Substitutions in an antibody Fv modelled against a ribbon-helix-helix protein

The target is a ribbon-helix-helix domain-containing protein from Alphaproteobacteria.

Target sequence: MNVKRSLSLAGHRTSLALEPEFWTAAESLAGQRGQSLAAFVLDIDRTRGARNLASAVRVAVLADLTAPQRAVSSS

Starting Fv, numbered sequentially along each chain: VH: EVQLQQSGAELARPGASVKLSCKASGYTFTDFYIQWVKQRPGQGLEWIGAIDADTGKTRYIQNFKGKATLTADKSSSTAYMQLSSLASEDSAVYYCARKGPGSRNYGMAYWGQGTSVTVSS VL: DIVMTQSPASLSMAIGEKVTIRCITSTDIPGSLNWYQQKPGEPPKLLISETSKRLPGVPSRFSSSGYGTDFVFTIENMLSEDVADYYCLQLYRFLRTFGGGTKLEIK

In silico complex, binder last:
């Protein structure tokens, strides 16, 4: 079930609905990066192109969880 | 240009409290956590905790729970750390720091100049 | 909390020699390790992020690699300006932890 949250993105209120698991993962990823959840979502909003925002956030979370650079050897 | 300007040196007696400041400029203050680091004279670095400047949410390493209290004032773009019940082991330089540029996890790349706290009887 | 075991605690090297510093972590931290340099009276300076990514302006003689729990920082051809303290930092967990540090000196 999706959970709706209101975020301030560049001074404007935006509503976003995600599953609770994705909210938890997004908050964890934002905090791990040292940025607010709103700033994390804004970065995604600015770079998502044609993808809807909810999908872009889910993909960003998925990409982080599966990224090989978390376990990189020297190149 | 991102800058973190810390308050001046503090002299305090045991049992007192001090409040250190970290004024941010050159970016949107609420976009980033402010992290705090302790360094005793001649010793290594200790990560204390961080505050989400947007929500005020704080997290601390266990050793600093009850010792350090982090706050932030959005209107002045300033983060604060209060140290309570001061003892000699609290004598140290304290740094505030922010993550590096971009969306990647670059860790602490922008640092304040440090605030020296000296606790003496 | 993730425990970071950094070795050696101190190291004396001649100019031109290869410096090797190790950081062993108490749990797997895929890619989330930074290296810092600190000179007296200065805040720490971030040299390498994400295990092996040098920040702009950091000389190519500095490098790092590692996988899982075992990470290595290397200075090829040590110069006198490399005399400093060096720290690893894990940021895989929200609660960051530093290694104990390595004091690097000229022999």
């Amino acid at each position: 079930m999706n959970v709706k949250r209101s975020l301030s993105l560049a001074g404007h209120r935006t509503s976003l609905a995600l599953e609770p698991e994705f909210w938890t993962a997004a908050e964890s990823l934002a905090g791990q990066r040292g940025q607010s959840l709103a700033a994390f979502v804004l970065d995604i909003d600015r770079t998502r192109g044609a993808r809807n925002l909810a999908s872009a956030v889910r993909v960003a979370v998925l990409a982080d969880l599966t990224a090989p650079q978390r376990a990189v050897s020297s190149s | 240009e991102v800058q973190l300007q810390q308050s001046g040196a503090e002299l305090a007696r045991p049992g007192a409290s001090v409040k250190l400041s970290c004024k941010a400029s050159g970016y949107t203050f609420t976009d980033f956590y402010i992290q705090w680091v302790k360094q005793r004279p001649g010793q290594g670095l200790e990560w204390i905790g961080a505050i989400d400047a947007d929500t005020g949410k704080t997290r601390y390493i266990q050793n600093f729970k009850g010792k350090a209290t982090l706050t932030a004032d959005k209107s002045s773009s300033t983060a604060y750390m209060q140290l309570s019940s001061l003892a000699s082991e609290d004598s140290a330089v304290y740094y505030c720091a922010r993550k590096g540029p971009g969306s990647r996890n670059y860790g602490m790349a922008y640092w304040g100049q440090g605030t020296s706290v000296t606790v003496s009887s | 909390d993730i425990v970071m075991t950094q070795s050696p605690a101190s190291l004396s090297m001649a100019i031109g020699e290869k410096v090797t510093i190790r950081c062993i972590t108490s749990t797997d931290i895929p890619g989330s390790l930074n290296w810092y340099q600190q000179k007296p009276g200065e805040p720490p300076k971030l040299l390498i992020s994400e295990t092996s990514k040098r920040l702009p302006g950091v000389p190519s003689r500095f490098s790092s690699s590692g996988y899982g729990t075992d990470f290595v920082f290397t200075i090829e051809n040590m110069l006198s300006e490399d005399v400093a303290d060096y720290y690893c930092l894990q940021l895989y967990r929200f609660l960051r932890t530093f290694g104990g540090g390595t004091k690097l000196e000229i022999k």

All structures and effects on binding described here come from computation, not experiment.

The first candidate combines VL S52T and Y92R. VL Ser52 grazes target Val72, and VL Tyr92 makes a backbone hydrogen bond to target Gln32. The pair is computed to be favorable and is kept. In a shifted pose, VL Thr52 has no steady contact, while VL Arg92 retains the bond and adds a salt bridge to target Asp64. That charge pairing is a plausible source of the gain, though neither substitution is tested alone.

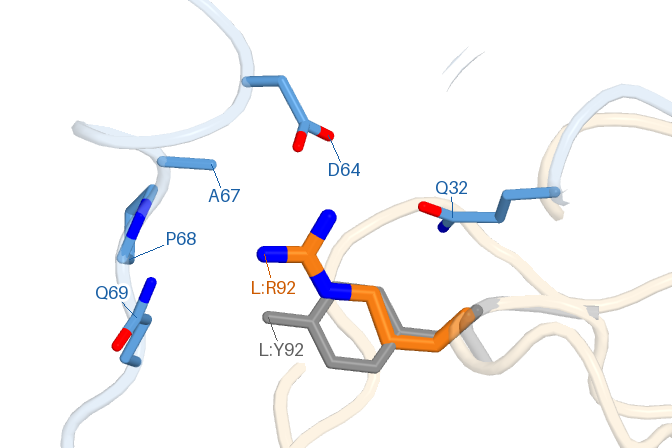
VL Y92R near target Gln32 and Asp64, with the old binder laid onto the new pose, the old side chain gray, the new one orange and target residues blue. Throughout, dashed lines are the polar contacts of just the one model drawn; the text goes by what most predictions agree on, which may be fewer bonds.

Next come VL R92Y, F94Y and R96F. VL Arg92 holds target Gln32 and Asp64, VL Phe94 lies against target Gly31, and VL Arg96 hydrogen-bonds to the target Gln32 backbone. The set is computed to be strongly unfavorable and is dropped. No reliable pose emerges, so the cause is uncertain, but phenylalanine cannot replace an arginine as a side-chain hydrogen-bond donor.

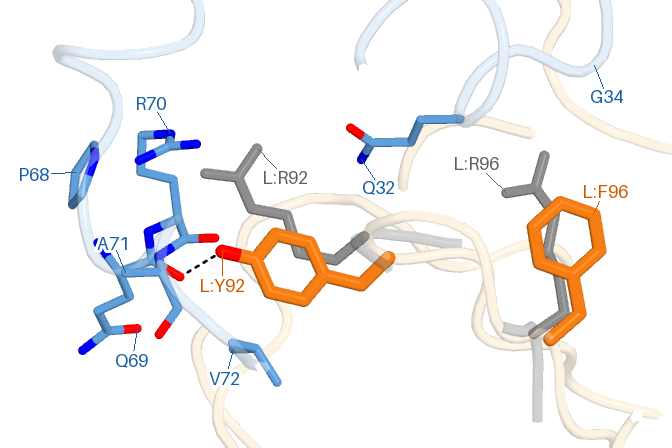
VL R92Y and R96F, with target Gln32, Gly34 and Pro68 to Val72.

VL D28L replaces an aspartate that only brushes target Arg70 and Val72. This single substitution is computed to be favorable and joins the best design so far. The pose moves, VL Leu28 packs against target Gln69, and VH Asp54 regains contact with target Ser36. A longer aliphatic side chain may cover this loop better than a short carboxylate that made no salt bridge.

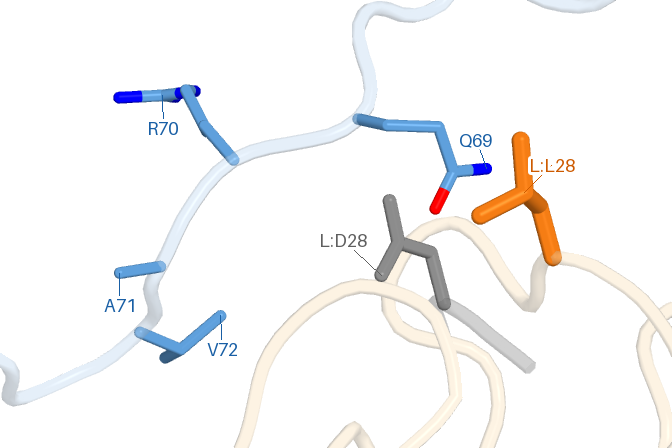
VL D28L beside target Gln69 to Val72.

The next candidate carries VH K99R and Y106W with VL P30R and F94A. VH Lys99 rests on target Gly34, and VH Tyr106 packs and hydrogen-bonds with target Arg33. VL Pro30 touches target Gln69, and VL Phe94 touches target Gly31. Together they are computed to be favorable, and all are carried forward. VH Arg99 adds a hydrogen bond to the target Arg33 backbone, VH Trp106 covers target Gln32 and Arg33, and VL Ala94 still reaches target Gly31. VL Arg30 bonds to the backbone of target Asp64 and, through its own backbone, to target Arg70, which also gains a salt bridge with VL Glu50. Both new arginines sit near the ends of target helices, where free carbonyls probably suit them, but the credit cannot be divided.

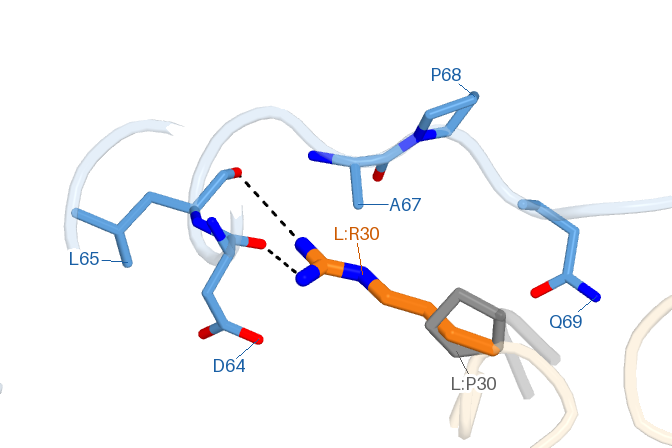
VL P30R with target Asp64, Leu65 and Ala67 to Gln69.

VH Y33W is tried with VL R92L and R96L. VH Tyr33 packs on target Gly31, Gly34 and Gln35 and pairs backbone to backbone with target Gly34, while both VL arginines hydrogen-bond to target Gln32. The result is computed to be strongly unfavorable, and the candidate is discarded. VH Trp33 keeps the tyrosine's contacts and adds a bond to the target Gln35 backbone, but the pose shifts and both leucines lose their bonds to target Gln32. That loss is the likelier cause.

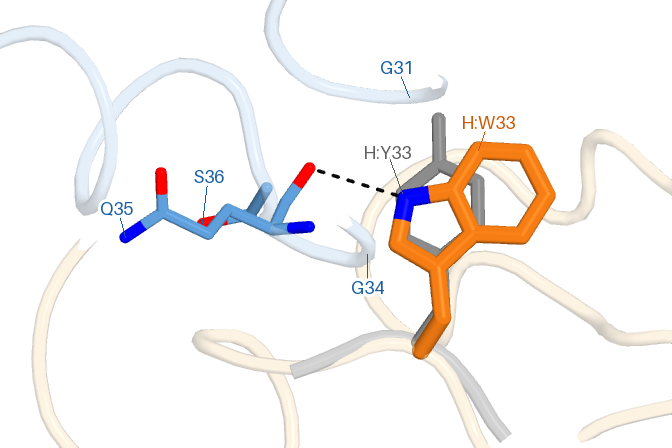
VH Y33W with target Gly31 and Gly34 to Ser36.

VL L28K and G31Y alter a leucine now only grazing target Gln69 and a glycine whose backbone bonds to target Arg70. The pair is computed to be about neutral and is not adopted. VL Lys28 is equally loose, VL Tyr31 just brushes target Val72, and the VL Glu50 salt bridge disappears. These links to target Arg70 appear dispensable.

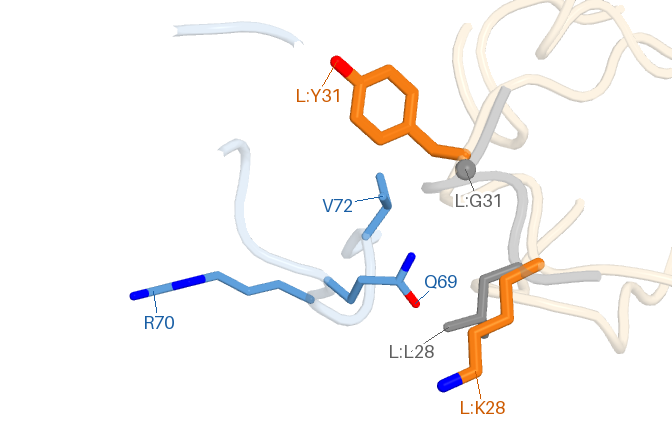
VL G31Y and L28K near target Gln69, Arg70 and Val72.

Another candidate combines VH F32Y with VL R30L and R96H. VH Phe32 packs on target Gln35, VL Arg30 bonds to target Asp64 and Arg70, and VL Arg96 packs and bonds with target Gln32. It is computed to be unfavorable by a wide margin and is set aside. VH Tyr32 makes only glancing contact. VL Leu30 settles on target Ala67 and Pro68, with a backbone bond to target Gln69, and VL His96 touches target Gln32 without bonding. Packing apparently does not make up for the arginines' hydrogen bonds.

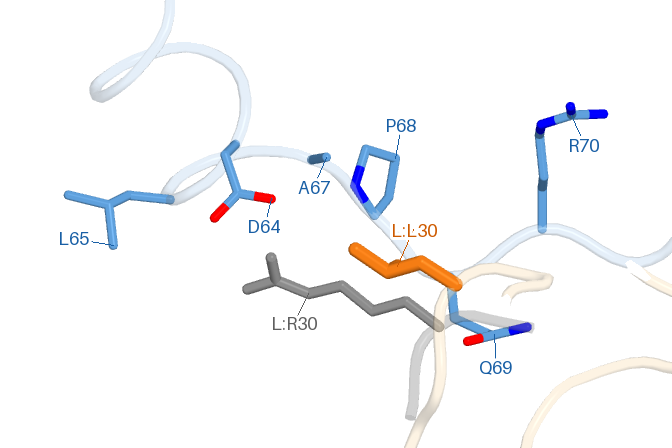
VL R30L with target Asp64, Leu65 and Ala67 to Arg70.

VL G31N, S32N and R93N follow. The glycine's backbone bonds to target Arg70, while the serine and arginine skim target Gln32. The combination is computed to be favorable and becomes the best design so far. VL Asn31 has no steady contact and VL Asn93 stays peripheral, but VL Asn32 hydrogen-bonds to target Gln32. Its amide, able to donate and accept, may suit the glutamine well enough to outweigh the lost links to target Arg70 and Glu27.

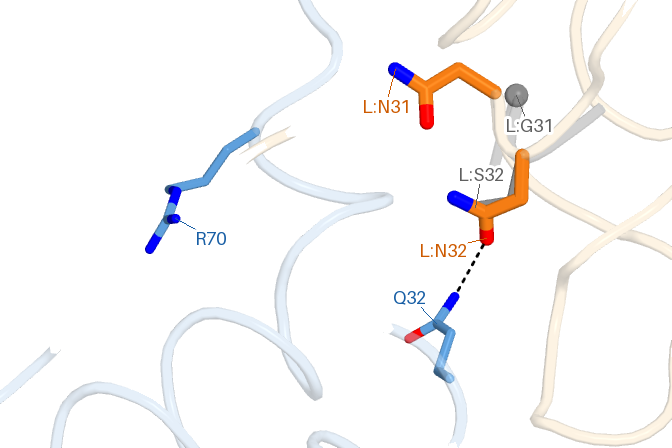
VL S32N and G31N with target Gln32 and Arg70.

VH D31V and R99D are paired with VL N32L and N93S. VH Asp31 has a backbone bond to target Ser36 and touches target Ala39, and VH Arg99 holds target Arg33 and Gly34. VL Asn32 bonds to target Gln32, which VL Asn93 grazes. The computed effect is strongly unfavorable, so none is kept. VH Val31 preserves the aspartate's contacts, but VH Asp99 and VL Leu32 lose their hydrogen bonds, and VL Ser93 loses touch. An acid near target Arg33 might look attractive, yet the partner here is a backbone carbonyl, which needs a donor.

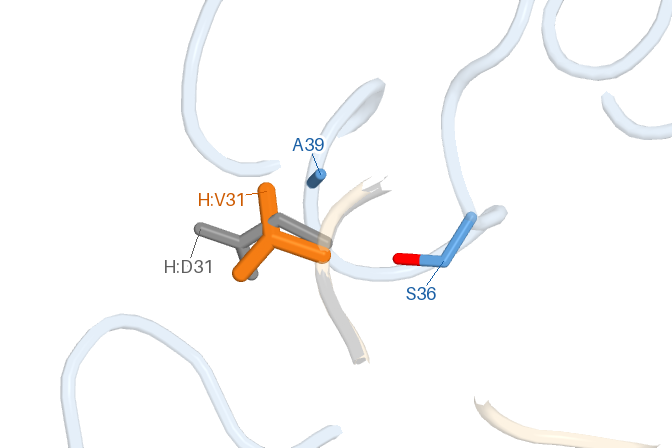
VH D31V beside target Ser36 and Ala39.

VL L55Q changes a residue with no steady target contact. It is computed to be essentially neutral and is left out. VL Gln55 also stays off the target, which probably explains the indifference despite some rearranged contacts along target Pro68 to Ala71.

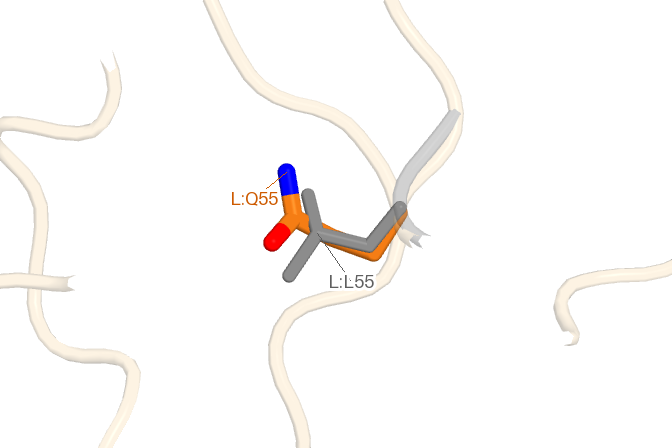
VL L55Q, with the old binder laid onto the new pose and no target residue close enough to draw.

VH R99H, VL R30V and VL R96S replace arginines bonded to the backbones of target Arg33, Asp64 and Gln32, respectively. VL Arg30 by now also forms a salt bridge with target Asp64. This candidate is computed to be strongly unfavorable and is rejected. The model cannot place it with confidence, perhaps because long donors are removed from both contact patches at once.

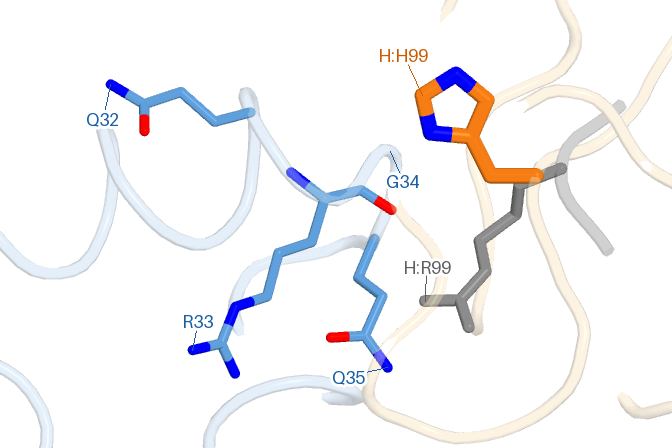
VH R99H with target Gln32 to Gln35.

VL L91Q, R92V and N93T rewrite a stretch of CDR-L3 whose leucine and arginine make backbone bonds to target Gln32, with the asparagine barely in reach. The change is computed to be unfavorable, and the best design so far stands. All the new residues merely skim the target, and the VL Arg30 salt bridge is lost. These side chains may matter by shaping the loop that presents the backbone.

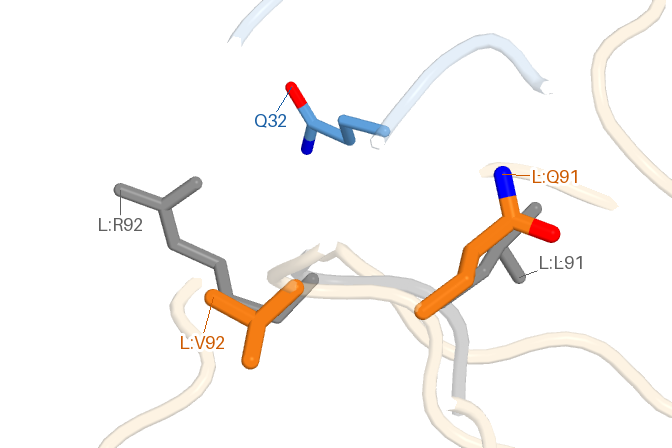
VL L91Q and R92V beside target Gln32.

VH T30N replaces a threonine with a backbone hydrogen bond to target Ser36. The computed effect is about neutral, and the threonine stays. VH Asn30 only brushes that serine, suggesting that this bond contributes little.

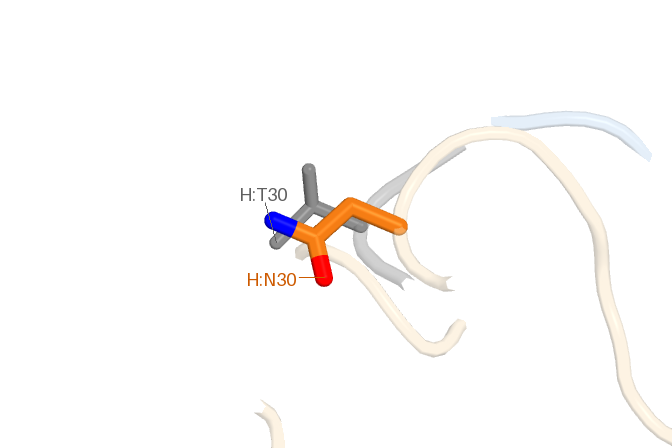
VH T30N, with no target residue close enough to draw.

VH D52L and R99Q come with VL R30H and A94D. VH Asp52 grazes target Ser36, and VH Arg99 holds target Arg33 and Gly34. VL Arg30 holds target Asp64 and Ala67, and VL Ala94 touches target Gly31. The set is computed to be unfavorable and is not retained. VH Leu52 packs on target Ser36 and VL Asp94 still meets target Gly31. VH Gln99 only packs on target Arg33, however, and VL His30 trades target Asp64 for a backbone bond to target Gln69. Losing the arginines' reach and charge is a likely cost.

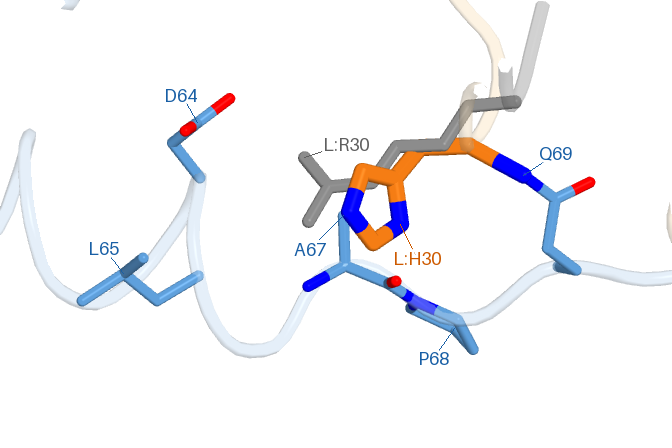
VL R30H with target Asp64, Leu65 and Ala67 to Gln69.

VH T55D, R59N and S103K change residues with no steady contact, apart from the arginine brushing target Glu27. They are computed to be favorable and are carried forward. VH Asn59 and Lys103 stay off the target, and VH Asp55 sits near the like charge of target Glu27, so their own contacts do not explain the gain. It may be indirect, since VH Asp52 now packs on target Ser36 and bonds to the target Leu37 backbone, while VH Lys57 meets target Glu27.

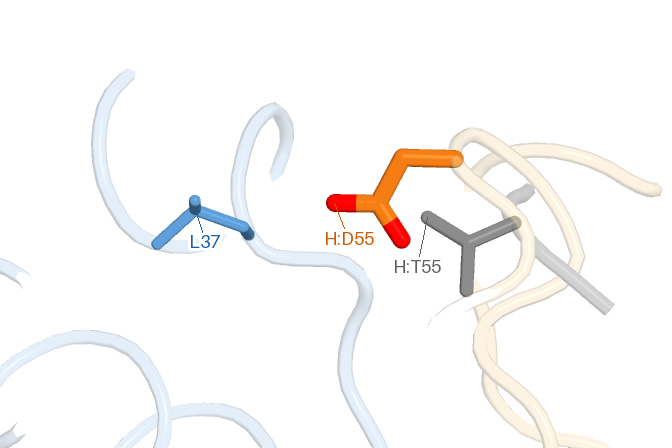
VH T55D with target Leu37.

The next candidate has VH Y33P, D54E, K57T and R99Q. The tyrosine covers target Gly31, Gly34 and Gln35, the aspartate grazes target Ser36 and Ala38, the lysine touches target Glu27, and the arginine holds target Arg33 and Gly34. It is computed to be strongly unfavorable and is dropped. No dependable pose is found. Proline lacks both the aromatic ring and a backbone NH, which could undo the pairing with target Gly34, though the other substitutions may contribute.

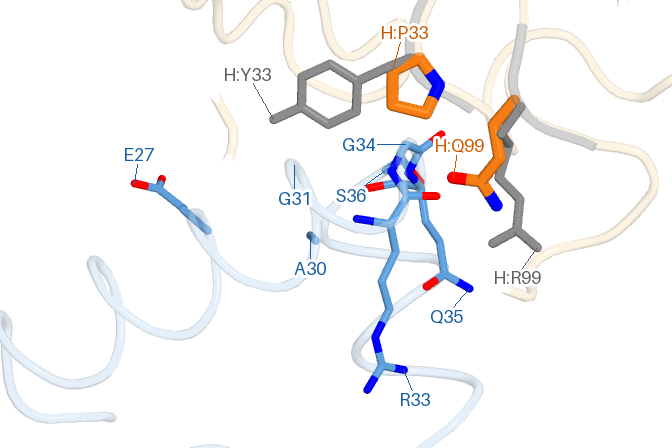
VH Y33P and R99Q laid onto the earlier design's pose, with target Glu27, Ala30, Gly31 and Arg33 to Ser36.

VH R99H is tried with VL R30K. VH Arg99 holds target Arg33 and Gly34, while VL Arg30 has a salt bridge to target Asp64, backbone partners at target Asp64 and Ala67 to Gln69, and packing along that loop. The pair is computed to be strongly unfavorable and is not kept. In a shifted pose, VH His99 retains the backbone bond, but VL Lys30 barely reaches the target. Positive charge alone seems insufficient at VL 30, where arginine's flat guanidinium can serve several acceptors at once.

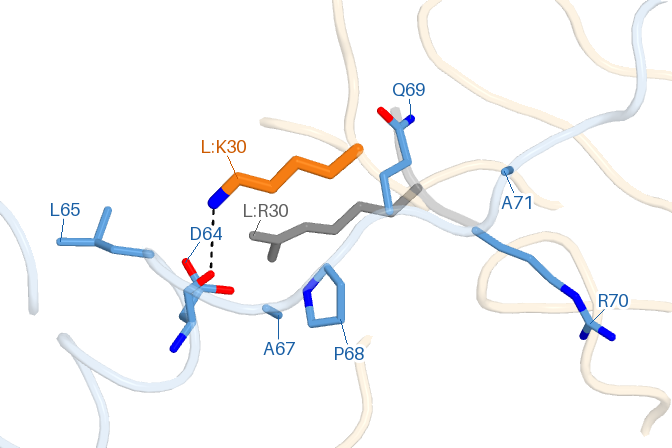
VL R30K with target Asp64, Leu65 and Ala67 to Ala71.

The best design overall carries VH T55D, R59N, K99R, S103K and Y106W, with VL D28L, P30R, G31N, S32N, S52T, Y92R, R93N and F94A. It is computed to be far more favorable than the start, with a confidently predicted interface.

Final Fv: VH: EVQLQQSGAELARPGASVKLSCKASGYTFTDFYIQWVKQRPGQGLEWIGAIDADDGKTNYIQNFKGKATLTADKSSSTAYMQLSSLASEDSAVYYCARRGPGKRNWGMAYWGQGTSVTVSS VL: DIVMTQSPASLSMAIGEKVTIRCITSTLIRNNLNWYQQKPGEPPKLLISETTKRLPGVPSRFSSSGYGTDFVFTIENMLSEDVADYYCLQLRNALRTFGGGTKLEIK

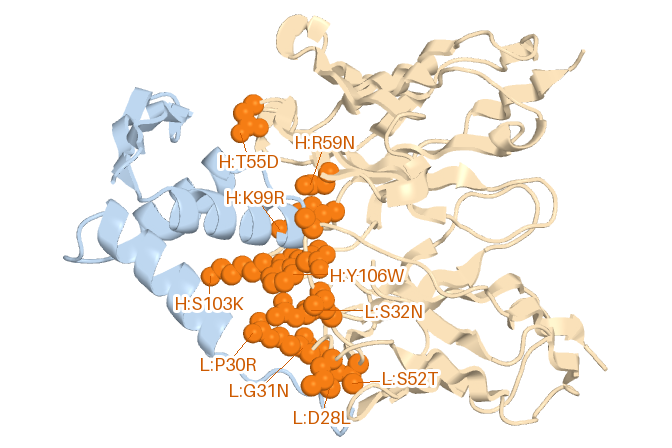
The whole final complex, with the target pale blue, the binder pale orange and side chains that differ from the start as orange spheres.

The predictions favor a binder that grips two patches, largely through the target's backbone. At target Gly31 to Ser36, they favor arginine donors at VH 99 and VL 96, an amide at VL 32, and aromatic packing from VH Tyr33 and Trp106. VL Leu91 and Arg92 present backbone bonds to target Gln32, and a small residue suffices at VL 94. At target Asp64 to Arg70, they favor arginine at VL 30, with leucine rather than aspartate at VL 28. VH 30 and VL 55 each tolerate the polar replacement tried.

The predictions weigh against replacing the arginines at VH 99 or VL 30, 92 and 96, even with lysine at VL 30, and against proline at VH 33. Those replacements were always made in combination, so the overall preference for long hydrogen-bond donors is better supported than the cost of any single substitution.